The starting design was an antibody Fv, modelled against a bacterial microcompartment domain-containing protein from Poribacteria.

Target sequence: MPIRVEIINAPTEGTIRRLCRRMRFSDQREREEILSRRWGAVALIQGQVAEIFAAADRAEKAADVVIHEIVGACPQHVVVMAIFGDTAAVQAAVQAALEEGR

Starting design: VH: QVQLVQSGAEVKKPGSSVKVSCKASGGSIRTFLTSWVRQAPGQGLEWMGWIRPKYGYTNYAQKFQGRVIITADESSNTAYMELNSLKSEDTAVYYCAKLRIYSLNTSPNSPPGALDIWGQGTMVTVSS VL: DIVLTQTPLSLPVSLGDQASISCRSSQSIPESNLLNTFHWYLQKPGQSPKLLIYKISNRASGVPDRFSGSGSGTDFTLKISRVEAEDLGVYFCSQIYILKSATFGAGTKLELK

A model of the two together, with the target as the first chain:
Amino acid sequence: MPIRVEIINAPTEGTIRRLCRRMRFSDQREREEILSRRWGAVALIQGQVAEIFAAADRAEKAADVVIHEIVGACPQHVVVMAIFGDTAAVQAAVQAALEEGR
Amino acid sequence: QVQLVQSGAEVKKPGSSVKVSCKASGGSIRTFLTSWVRQAPGQGLEWMGWIRPKYGYTNYAQKFQGRVIITADESSNTAYMELNSLKSEDTAVYYCAKLRIYSLNTSPNSPPGALDIWGQGTMVTVSS
Amino acid sequence: DIVLTQTPLSLPVSLGDQASISCRSSQSIPESNLLNTFHWYLQKPGQSPKLLIYKISNRASGVPDRFSGSGSGTDFTLKISRVEAEDLGVYFCSQIYILKSATFGAGTKLELK
């Protein structure tokens, strides 16, 4: 399965809050970071576990973005990561996510 | 504006090691990659590797893999390049340079991908 | 593994001449690629290299408009419309691929006849 990507430019407050309800935070400061900032974009990348963890690692190395897993009732080993940042940083992160793993 | 100031010239014997420092001012080394490039006398530029301190991420040119160690100390805002098992062909000027990446607060008029600020260079001479 | 081939390696000029330096890449460097980018540097005698042109055609801060960069795919060109004494030195083309590597051309020495 190829990695699926959706990019949401200038996400609404509602979009951010709905995404946050599906994230697990290490502490409350992480949650506040997501809710308190105005993000230029959020990218959603979806694929198999091994592919998506490798893609997220490449994304973090290539651009200064914040990445969180989107948790849900998934019947298989499909994972979604949300990539938050400025519009240009998110575009660069997505490019890196797609290049090394395919 | 970021500035990079390097440690002074060194004379080394073959088989020894050298550690060159690169101190940043006007910005935090956490916000960019610090790249190391060398230039042997009369020769062109040769990339050695870089470090992204935020994640401790390093990447080395294959030629130097196993001999070079690039590190950063955020508290002193300083990056380091250590080259081991020195040979006479390692005689060169060693530069650090800032590689800009896309950031959370990226300015639209300064796109990343270039080595935009360079240190003054550190001459390392390897001789018996 | 990308190879950058600069021509000429030495470019003798008179002040006021137009100068043109070419750089050919062994692999395409698409302008749309955000992580794989092409640049020009100038190293004046006794100095560190300085960024001259980034992402093919954009002048770095403080670079006079007599410098222009162009090209696409595998072929890139740096032009100087009227050479001044301060322009003498060695010009390097470069490709940087974030997460992978950086590569430099061998350099072109711009020098007086």
């Amino acid at each position: 399965m190829p990695i699926r990507v959706e990019i949401i430019n200038a996400p609404t407050e509602g979009t951010i809050r709905r995404l946050c309800r599906r994230m697990r935070f290490s502490d409350q400061r992480e949650r506040e970071e997501i809710l308190s900032r105005r993000w230029g974009a959020v990218a959603l990348i979806q694929g198999q576990v091994a592919e998506i963890f490798a893609a997220a690692d490449r994304a973090e190395k290539a651009a200064d973005v914040v990445i969180h897993e989107i948790v849900g009732a998934c019947p298989q080993h499909v994972v979604v990561m949300a990539i938050f940042g400025d519009t240009a940083a998110v575009q660069a992160a997505v490019q890196a996510a797609l290049e090394e793993g395919r | 504006q970021v500035q990079l100031v390097q440690s002074g010239a060194e004379v080394k014997k073959p088989g020894s090691s050298v550690k060159v420092s690169c101190k940043a001012s006007g910005g935090s080394i956490r916000t960019f990659l610090t790249s190391w490039v060398r230039q042997a006398p009369g020769q062109g530029l040769e990339w050695m590797g870089w470090i992204r301190p935020k994640y401790g991420y390093t990447n080395y040119a294959q030629k130097f893999q196993g001999r070079v160690i690039i590190t950063a100390d955020e508290s002193s805002n300083t990056a380091y390049m250590e080259l081991n098992s020195l040979k006479s062909e390692d005689t060169a000027v060693y530069y650090c340079a800032k590689l800009r990446i896309y950031s959370l607060n990226t300015s639209p008029n300064s796109p990343p991908g270039a080595l935009d600020i360079w240190g003054q260079g550190t001459m390392v001479t390897v001789s018996s | 593994d990308i190879v950058l081939t600069q021509t000429p390696l030495s470019l003798p000029v008179s002040l006021g001449d137009q100068a043109s330096i070419s750089c050919r890449s062994s692999q395409s460097i698409p302008e749309s690629n955000l992580l794989n980018t092409f640049h020009w540097y100038l190293q004046k005698p006794g100095q560190s290299p300085k960024l001259l042109i980034y992402k093919i055609s954009n002048r770095a801060s403080g670079v006079p408009d007599r410098f222009s960069g162009s090209g696409s795919g595998t072929d890139f060109t740096l032009k100087i419309s009227r050479v001044e004494a301060e322009d003498l030195g060695v010009y390097f083309c470069s490709q940087i691929y974030i997460l992978k590597s950086a590569t430099f051309g061998a350099g072109t020495k711009l020098e007086l006849k």

Binder residues carry the prefix H: (heavy) or L: (light), target residues have none, and numbering runs sequentially along each chain. CDR-H2 met Glu60 and Lys61 on a target helix and Asp64 in the following loop. CDR-H3 reached from that loop to a second helix, against which CDR-L1 lay, while CDR-L3 bridged both helices. All structures and outcomes were computed rather than measured, with each swap's effect inferred from a prediction of the interface.

The first variant put lysine in place of H:Arg52 in CDR-H2, which hydrogen-bonded to the Glu60 backbone and packed on Lys61. The swap was expected to leave the complex as stable as in the baseline, the best design so far. Lysine kept both contacts, probably because it too is a long, positively charged hydrogen-bond donor. Arginine stayed.

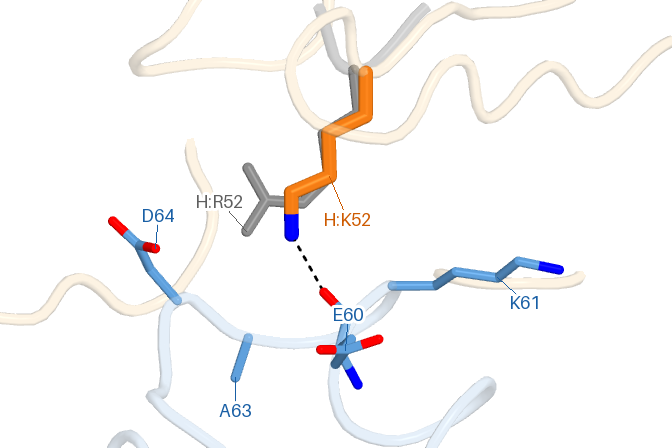
Lysine in place of H:Arg52 near Glu60 and Lys61, with the old side chain gray, the new one orange and target residues blue. These views use one predicted model apiece and draw its polar contacts as dashes; only those that persist from model to model count as bonds in the text.

Next came leucine in place of H:Ile101, a CDR-H3 residue that grazed Ala62 and Asp64. This made predicted binding no different. Leucine brushed Lys61 and Ala62, and H:Leu104 lost its packing on Asp64. With so little contact, the choice of isomer seemed immaterial, and isoleucine remained.

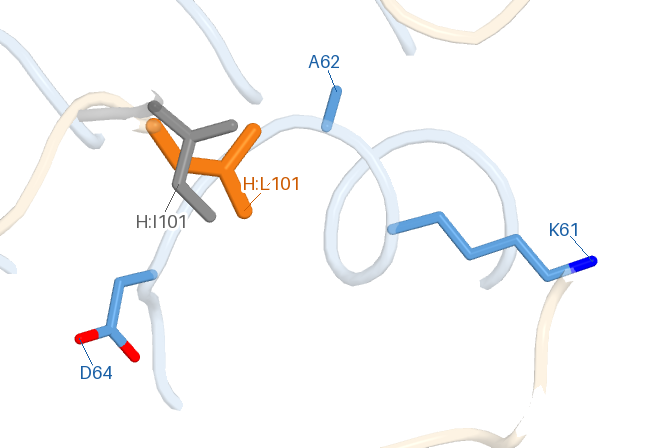
Leucine in place of H:Ile101, with Lys61, Ala62 and Asp64.

Threonine was tried in place of H:Ser103, which lay at the fringe of Asp64, Asp86 and Ala89. Judged against the baseline, the modelled hold was neither firmer nor looser. Threonine skimmed the same residues, its extra methyl apparently finding little to do, while H:Arg52 stopped packing on Lys61. Serine was kept.

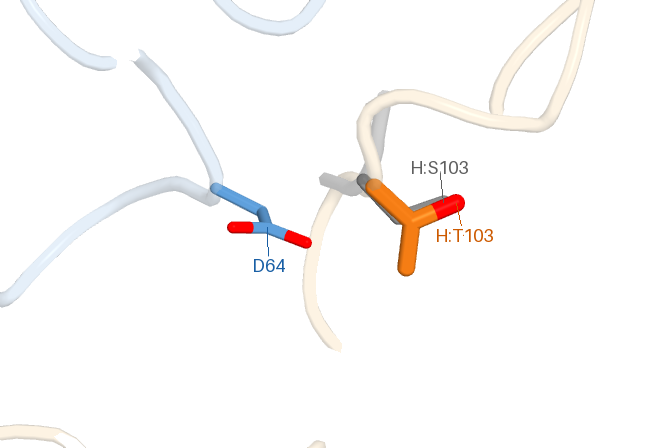
Threonine in place of H:Ser103, beside Asp64.

In CDR-L3, histidine went in place of L:Tyr97, which hydrogen-bonded to Glu99 and packed against it. With this swap, recognition of the target was predicted to improve. Histidine kept the bond without the packing. L:Leu34 gained packing on Gln95 and L:Leu99 on Ala96, although H:Arg52 lost its packing on Lys61. The smaller ring may have let the light chain settle against the second helix. This variant became the baseline.

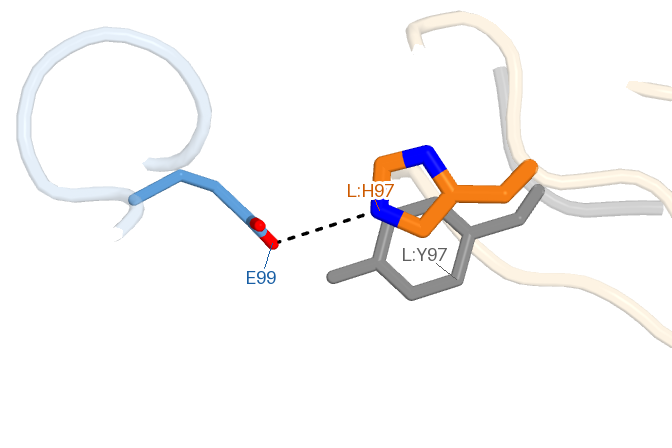
Histidine in place of L:Tyr97, beside Glu99.

One variant combined methionine in place of H:Leu104, then resting on Arg37 and Gly85, with threonine in place of L:Asn33, by now only grazing Gln95 and Glu99. In their presence, modelled binding appeared unaffected. Methionine packed on Asp86 instead, threonine just reached Gln95, and H:Ile101 gained packing on Asp64. Contacts seemed merely to have been traded, and neither swap was retained.

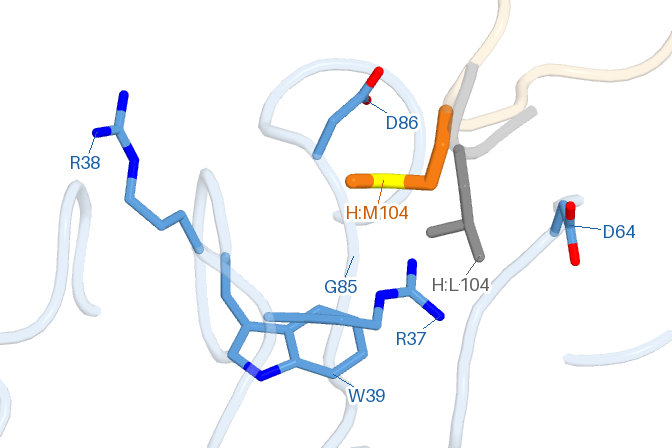
Methionine in place of H:Leu104, with Arg37, Gly85 and Asp86.

Proline was put in place of H:Tyr102, which shared a backbone-to-backbone hydrogen bond with Asp64 and covered Ala88, Ala89 and Ala92. This binder was predicted to bind much like the baseline. Proline kept only the packing on Ala89, and the contacts did not explain why so much could be lost without cost. Tyrosine stayed.

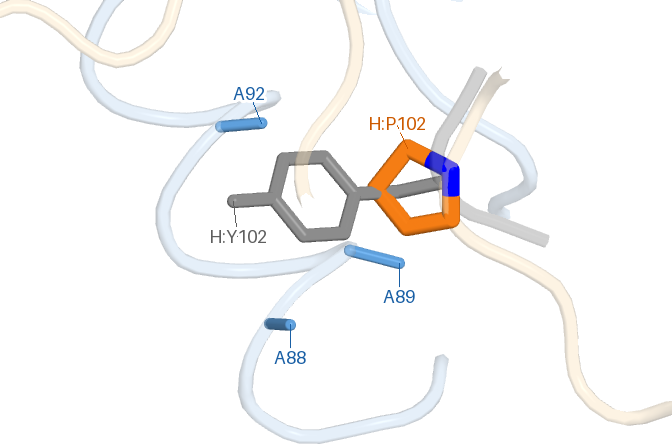
Proline in place of H:Tyr102, with Ala88, Ala89 and Ala92.

Methionine followed in place of L:Leu99, which lay against Arg58, Lys61 and Ala96. The swap was expected to leave the complex's strength unchanged. Methionine exchanged Ala96 for Ala62, and L:Leu34 lost its packing on Gln95. Either nonpolar side chain could presumably rest on the carbon stems of Arg58 and Lys61. Leucine remained.

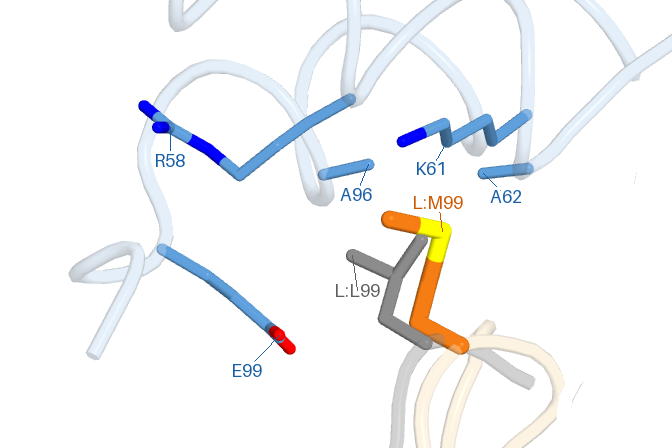
Methionine in place of L:Leu99, with Arg58, Lys61, Ala62 and Ala96.

Isoleucine was then tried in place of H:Arg52, which in this baseline bonded to the Glu60 backbone and formed a salt bridge with Asp64. It made predicted binding far weaker, and the variant could not be placed on the target with confidence. A short, branched hydrocarbon offers neither charge nor a side-chain hydrogen bond, which probably explained the loss. The swap was dropped.

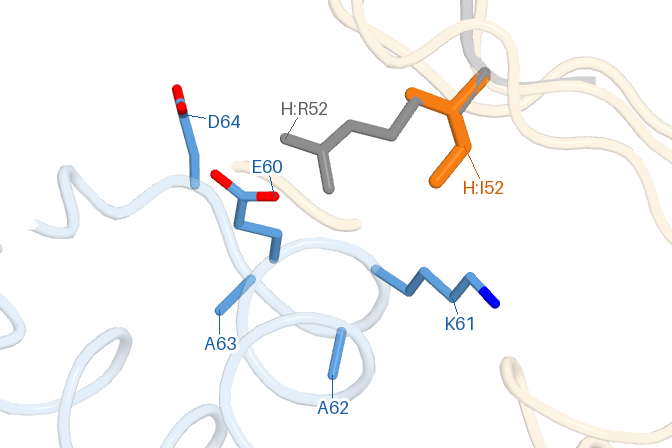
Isoleucine in place of H:Arg52, laid onto the baseline's pose, with Glu60 and Asp64.

Glutamine went in place of L:Leu34, which packed on Gln91, Ala92 and Gln95 and hydrogen-bonded to Gln95 through its backbone. With it came methionine in place of L:Leu99, the residue against Arg58, Lys61 and Ala96. Relative to the baseline, the computed hold was looser. Glutamine kept the backbone bond but packed only on Ala92, and methionine again traded Ala96 for Ala62. Since methionine alone had been neutral, the likelier cause was the polar glutamine covering less of the helix. Both leucines stayed.

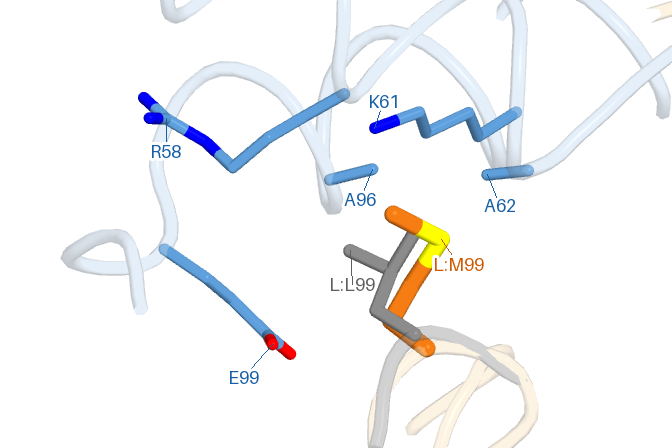
Methionine in place of L:Leu99, with Arg58, Lys61, Ala62 and Ala96.

The next swap was valine in place of L:Leu35, a CDR-L1 residue resting on Gln95, Ala96 and Glu99. Once it was made, predicted recognition improved. Valine kept all three contacts, L:Leu99 added packing on Glu99, and H:Leu104 left Gly85. A shorter side chain may have fitted more easily over the low surface at Ala96, though the contacts changed too little to be sure. Valine joined the baseline.

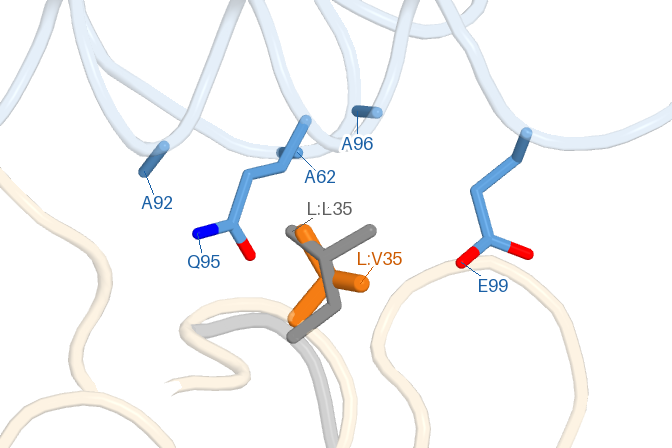
Valine in place of L:Leu35, with Gln95, Ala96 and Glu99.

Isoleucine was put in place of L:Leu34, still lying across Gln91, Ala92 and Gln95. In its presence, modelled binding appeared diminished. Isoleucine preserved the backbone bond but no longer packed on Gln95, which L:Asn33 took up. Greasiness alone was apparently insufficient, and branching next to the backbone may have suited the helix less well. Leucine was kept.

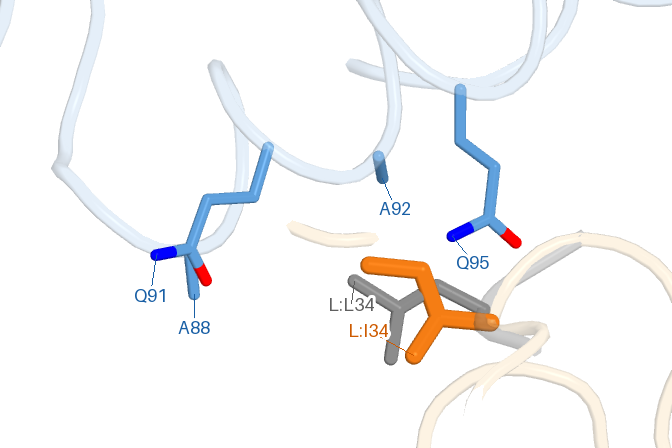
Isoleucine in place of L:Leu34, with Gln91, Ala92 and Gln95.

Two earlier swaps were then combined: lysine in place of H:Arg52, the partner of Glu60 and Asp64, and isoleucine in place of L:Leu34, on Gln91, Ala92 and Gln95. This binder was predicted to hold the target far more loosely. Lysine bonded to the backbones of Glu60 and Ala63 but made no salt bridge, and isoleucine kept its backbone bond while losing Gln91. The drop exceeded that for isoleucine alone, suggesting that lysine, harmless in the starting design, was costly here, perhaps because arginine now bridged to Asp64. Neither was adopted.

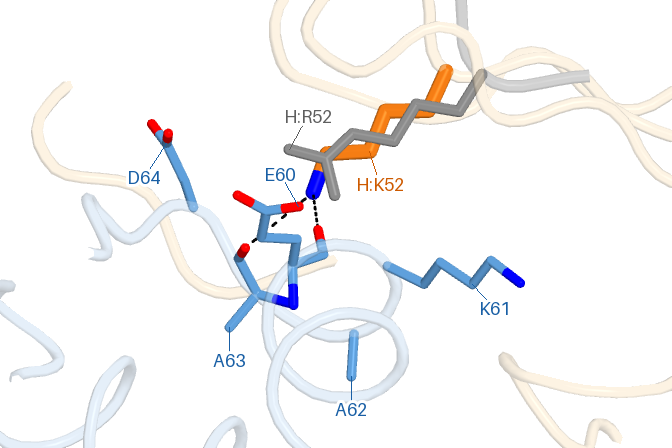
Lysine in place of H:Arg52, with Glu60, Ala63 and Asp64.

Another pair put phenylalanine in place of H:Leu33, a CDR-H1 residue without a consistent target contact, and serine in place of H:Thr106, which grazed Asp86. Together they were expected to leave the complex about as strong. Phenylalanine brushed Lys61, and serine stayed at the edge of Asp86. H:Arg52 gained a bond to the Lys61 backbone, and H:Leu104 a backbone bond to Arg37 and packing on Val65, all without evident benefit. Both swapped positions seemed peripheral, and the baseline stood.

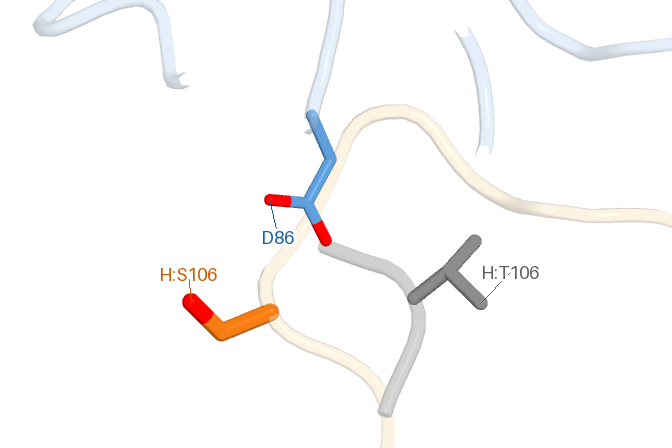
Serine in place of H:Thr106 near Asp86, with the old binder laid onto the new pose.

Proline was tried in place of L:Leu34, with its packing on Gln91, Ala92 and Gln95 and its backbone bond to Gln95. This made predicted binding weaker. Proline, which has no backbone NH, lost that bond and the Gln91 contact. L:Ser32 also lost a backbone bond to Gln95, while L:Asn33 gained packing on Gln95 and a bond to Glu99. Like glutamine and isoleucine, proline covered less of the helix, plausibly their shared defect. Leucine remained.

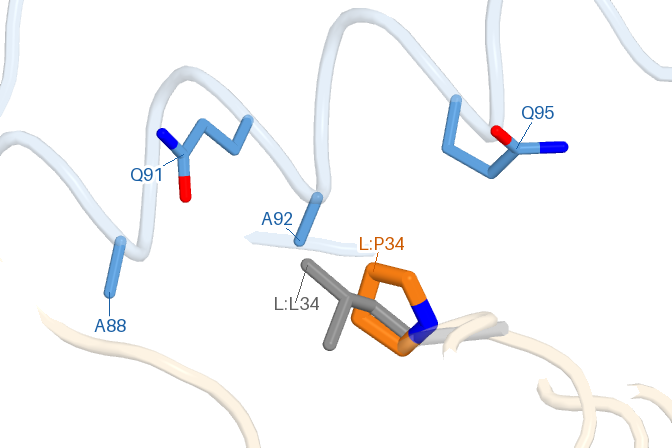
Proline in place of L:Leu34, with Gln91, Ala92 and Gln95.

Arginine went in place of H:Tyr55, which packed on Glu60 and bonded to the Val65 backbone, together with proline in place of H:Arg100, which had no lasting target contact. Set against the baseline, the modelled hold was firmer. Arginine kept both of tyrosine's contacts and added a salt bridge with Glu60. Proline stayed clear of the target, and H:Leu104 gained Asp86 while losing Asp64. The charge pair may have helped, as may a stiffer CDR-H3, but neither swap was tested alone. Both entered the baseline.

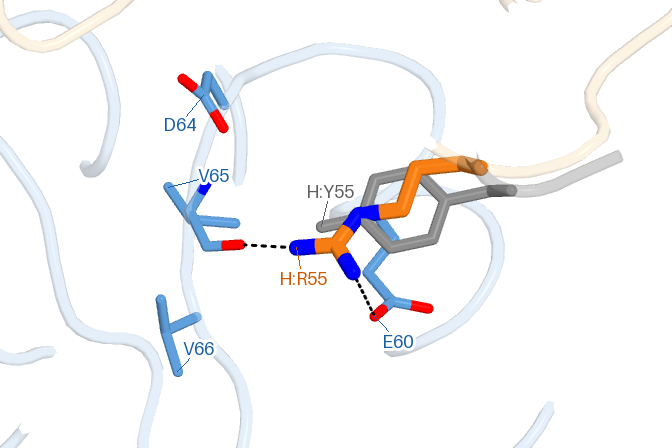
Arginine in place of H:Tyr55, with Glu60 and Val65.

Phenylalanine was put in place of L:Lys100, which only skimmed Glu99. With this swap, recognition was predicted to continue essentially unaltered. The ring packed on Glu99 and Arg102, and L:Asp1 formed a salt bridge with Arg102, but L:Val35 gave up Ala96 and Glu99 for Ala92. Gains and losses may have cancelled, and lysine stayed.

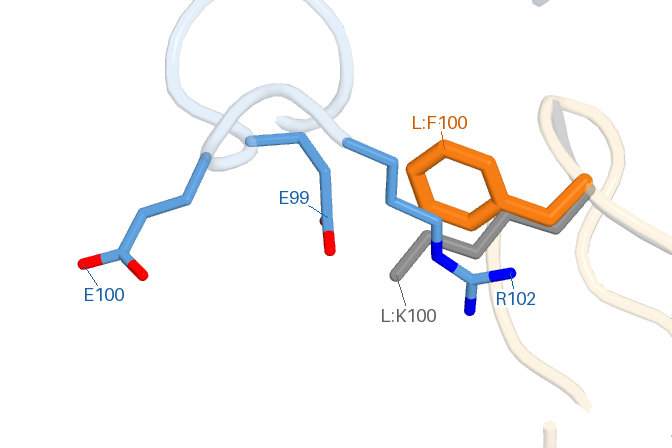
Phenylalanine in place of L:Lys100, with Glu99 and Arg102.

The best design overall carried L:His97, L:Val35, H:Arg55 and H:Pro100. It had a confidently modelled interface and was predicted to bind far better than the start.

Final design: VH: QVQLVQSGAEVKKPGSSVKVSCKASGGSIRTFLTSWVRQAPGQGLEWMGWIRPKRGYTNYAQKFQGRVIITADESSNTAYMELNSLKSEDTAVYYCAKLPIYSLNTSPNSPPGALDIWGQGTMVTVSS VL: DIVLTQTPLSLPVSLGDQASISCRSSQSIPESNLVNTFHWYLQKPGQSPKLLIYKISNRASGVPDRFSGSGSGTDFTLKISRVEAEDLGVYFCSQIHILKSATFGAGTKLELK

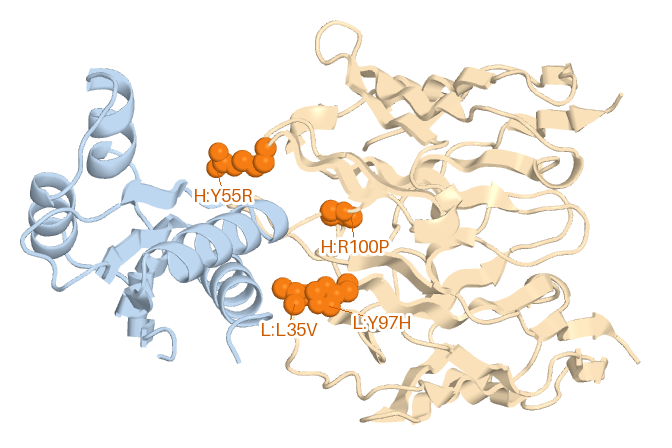
The final complex, with the target pale blue, the binder pale orange and side chains differing from the start as orange spheres.

On the acidic patch at Glu60 and Asp64, the predictions favored long, positively charged hydrogen-bond donors. H:Arg52 reached both target backbone and Asp64, supported by the untested H:Lys54 and by H:Arg55, whose benefit could not be separated from that of H:Pro100. Along the helix from Gln91 to Glu99, they favored closely fitting shapes: leucine at L:34, compact valine at L:35 and histidine bonding to Glu99 at L:97. Leucine or methionine served at L:99, against Arg58 and Lys61.

The predictions argued against isoleucine at H:52, against lysine there alongside L:Ile34, and against polar, beta-branched or proline replacements for L:Leu34. Swaps at H:101 to H:104 and H:106, and extra aromatic bulk at the rim, brought no predicted gain.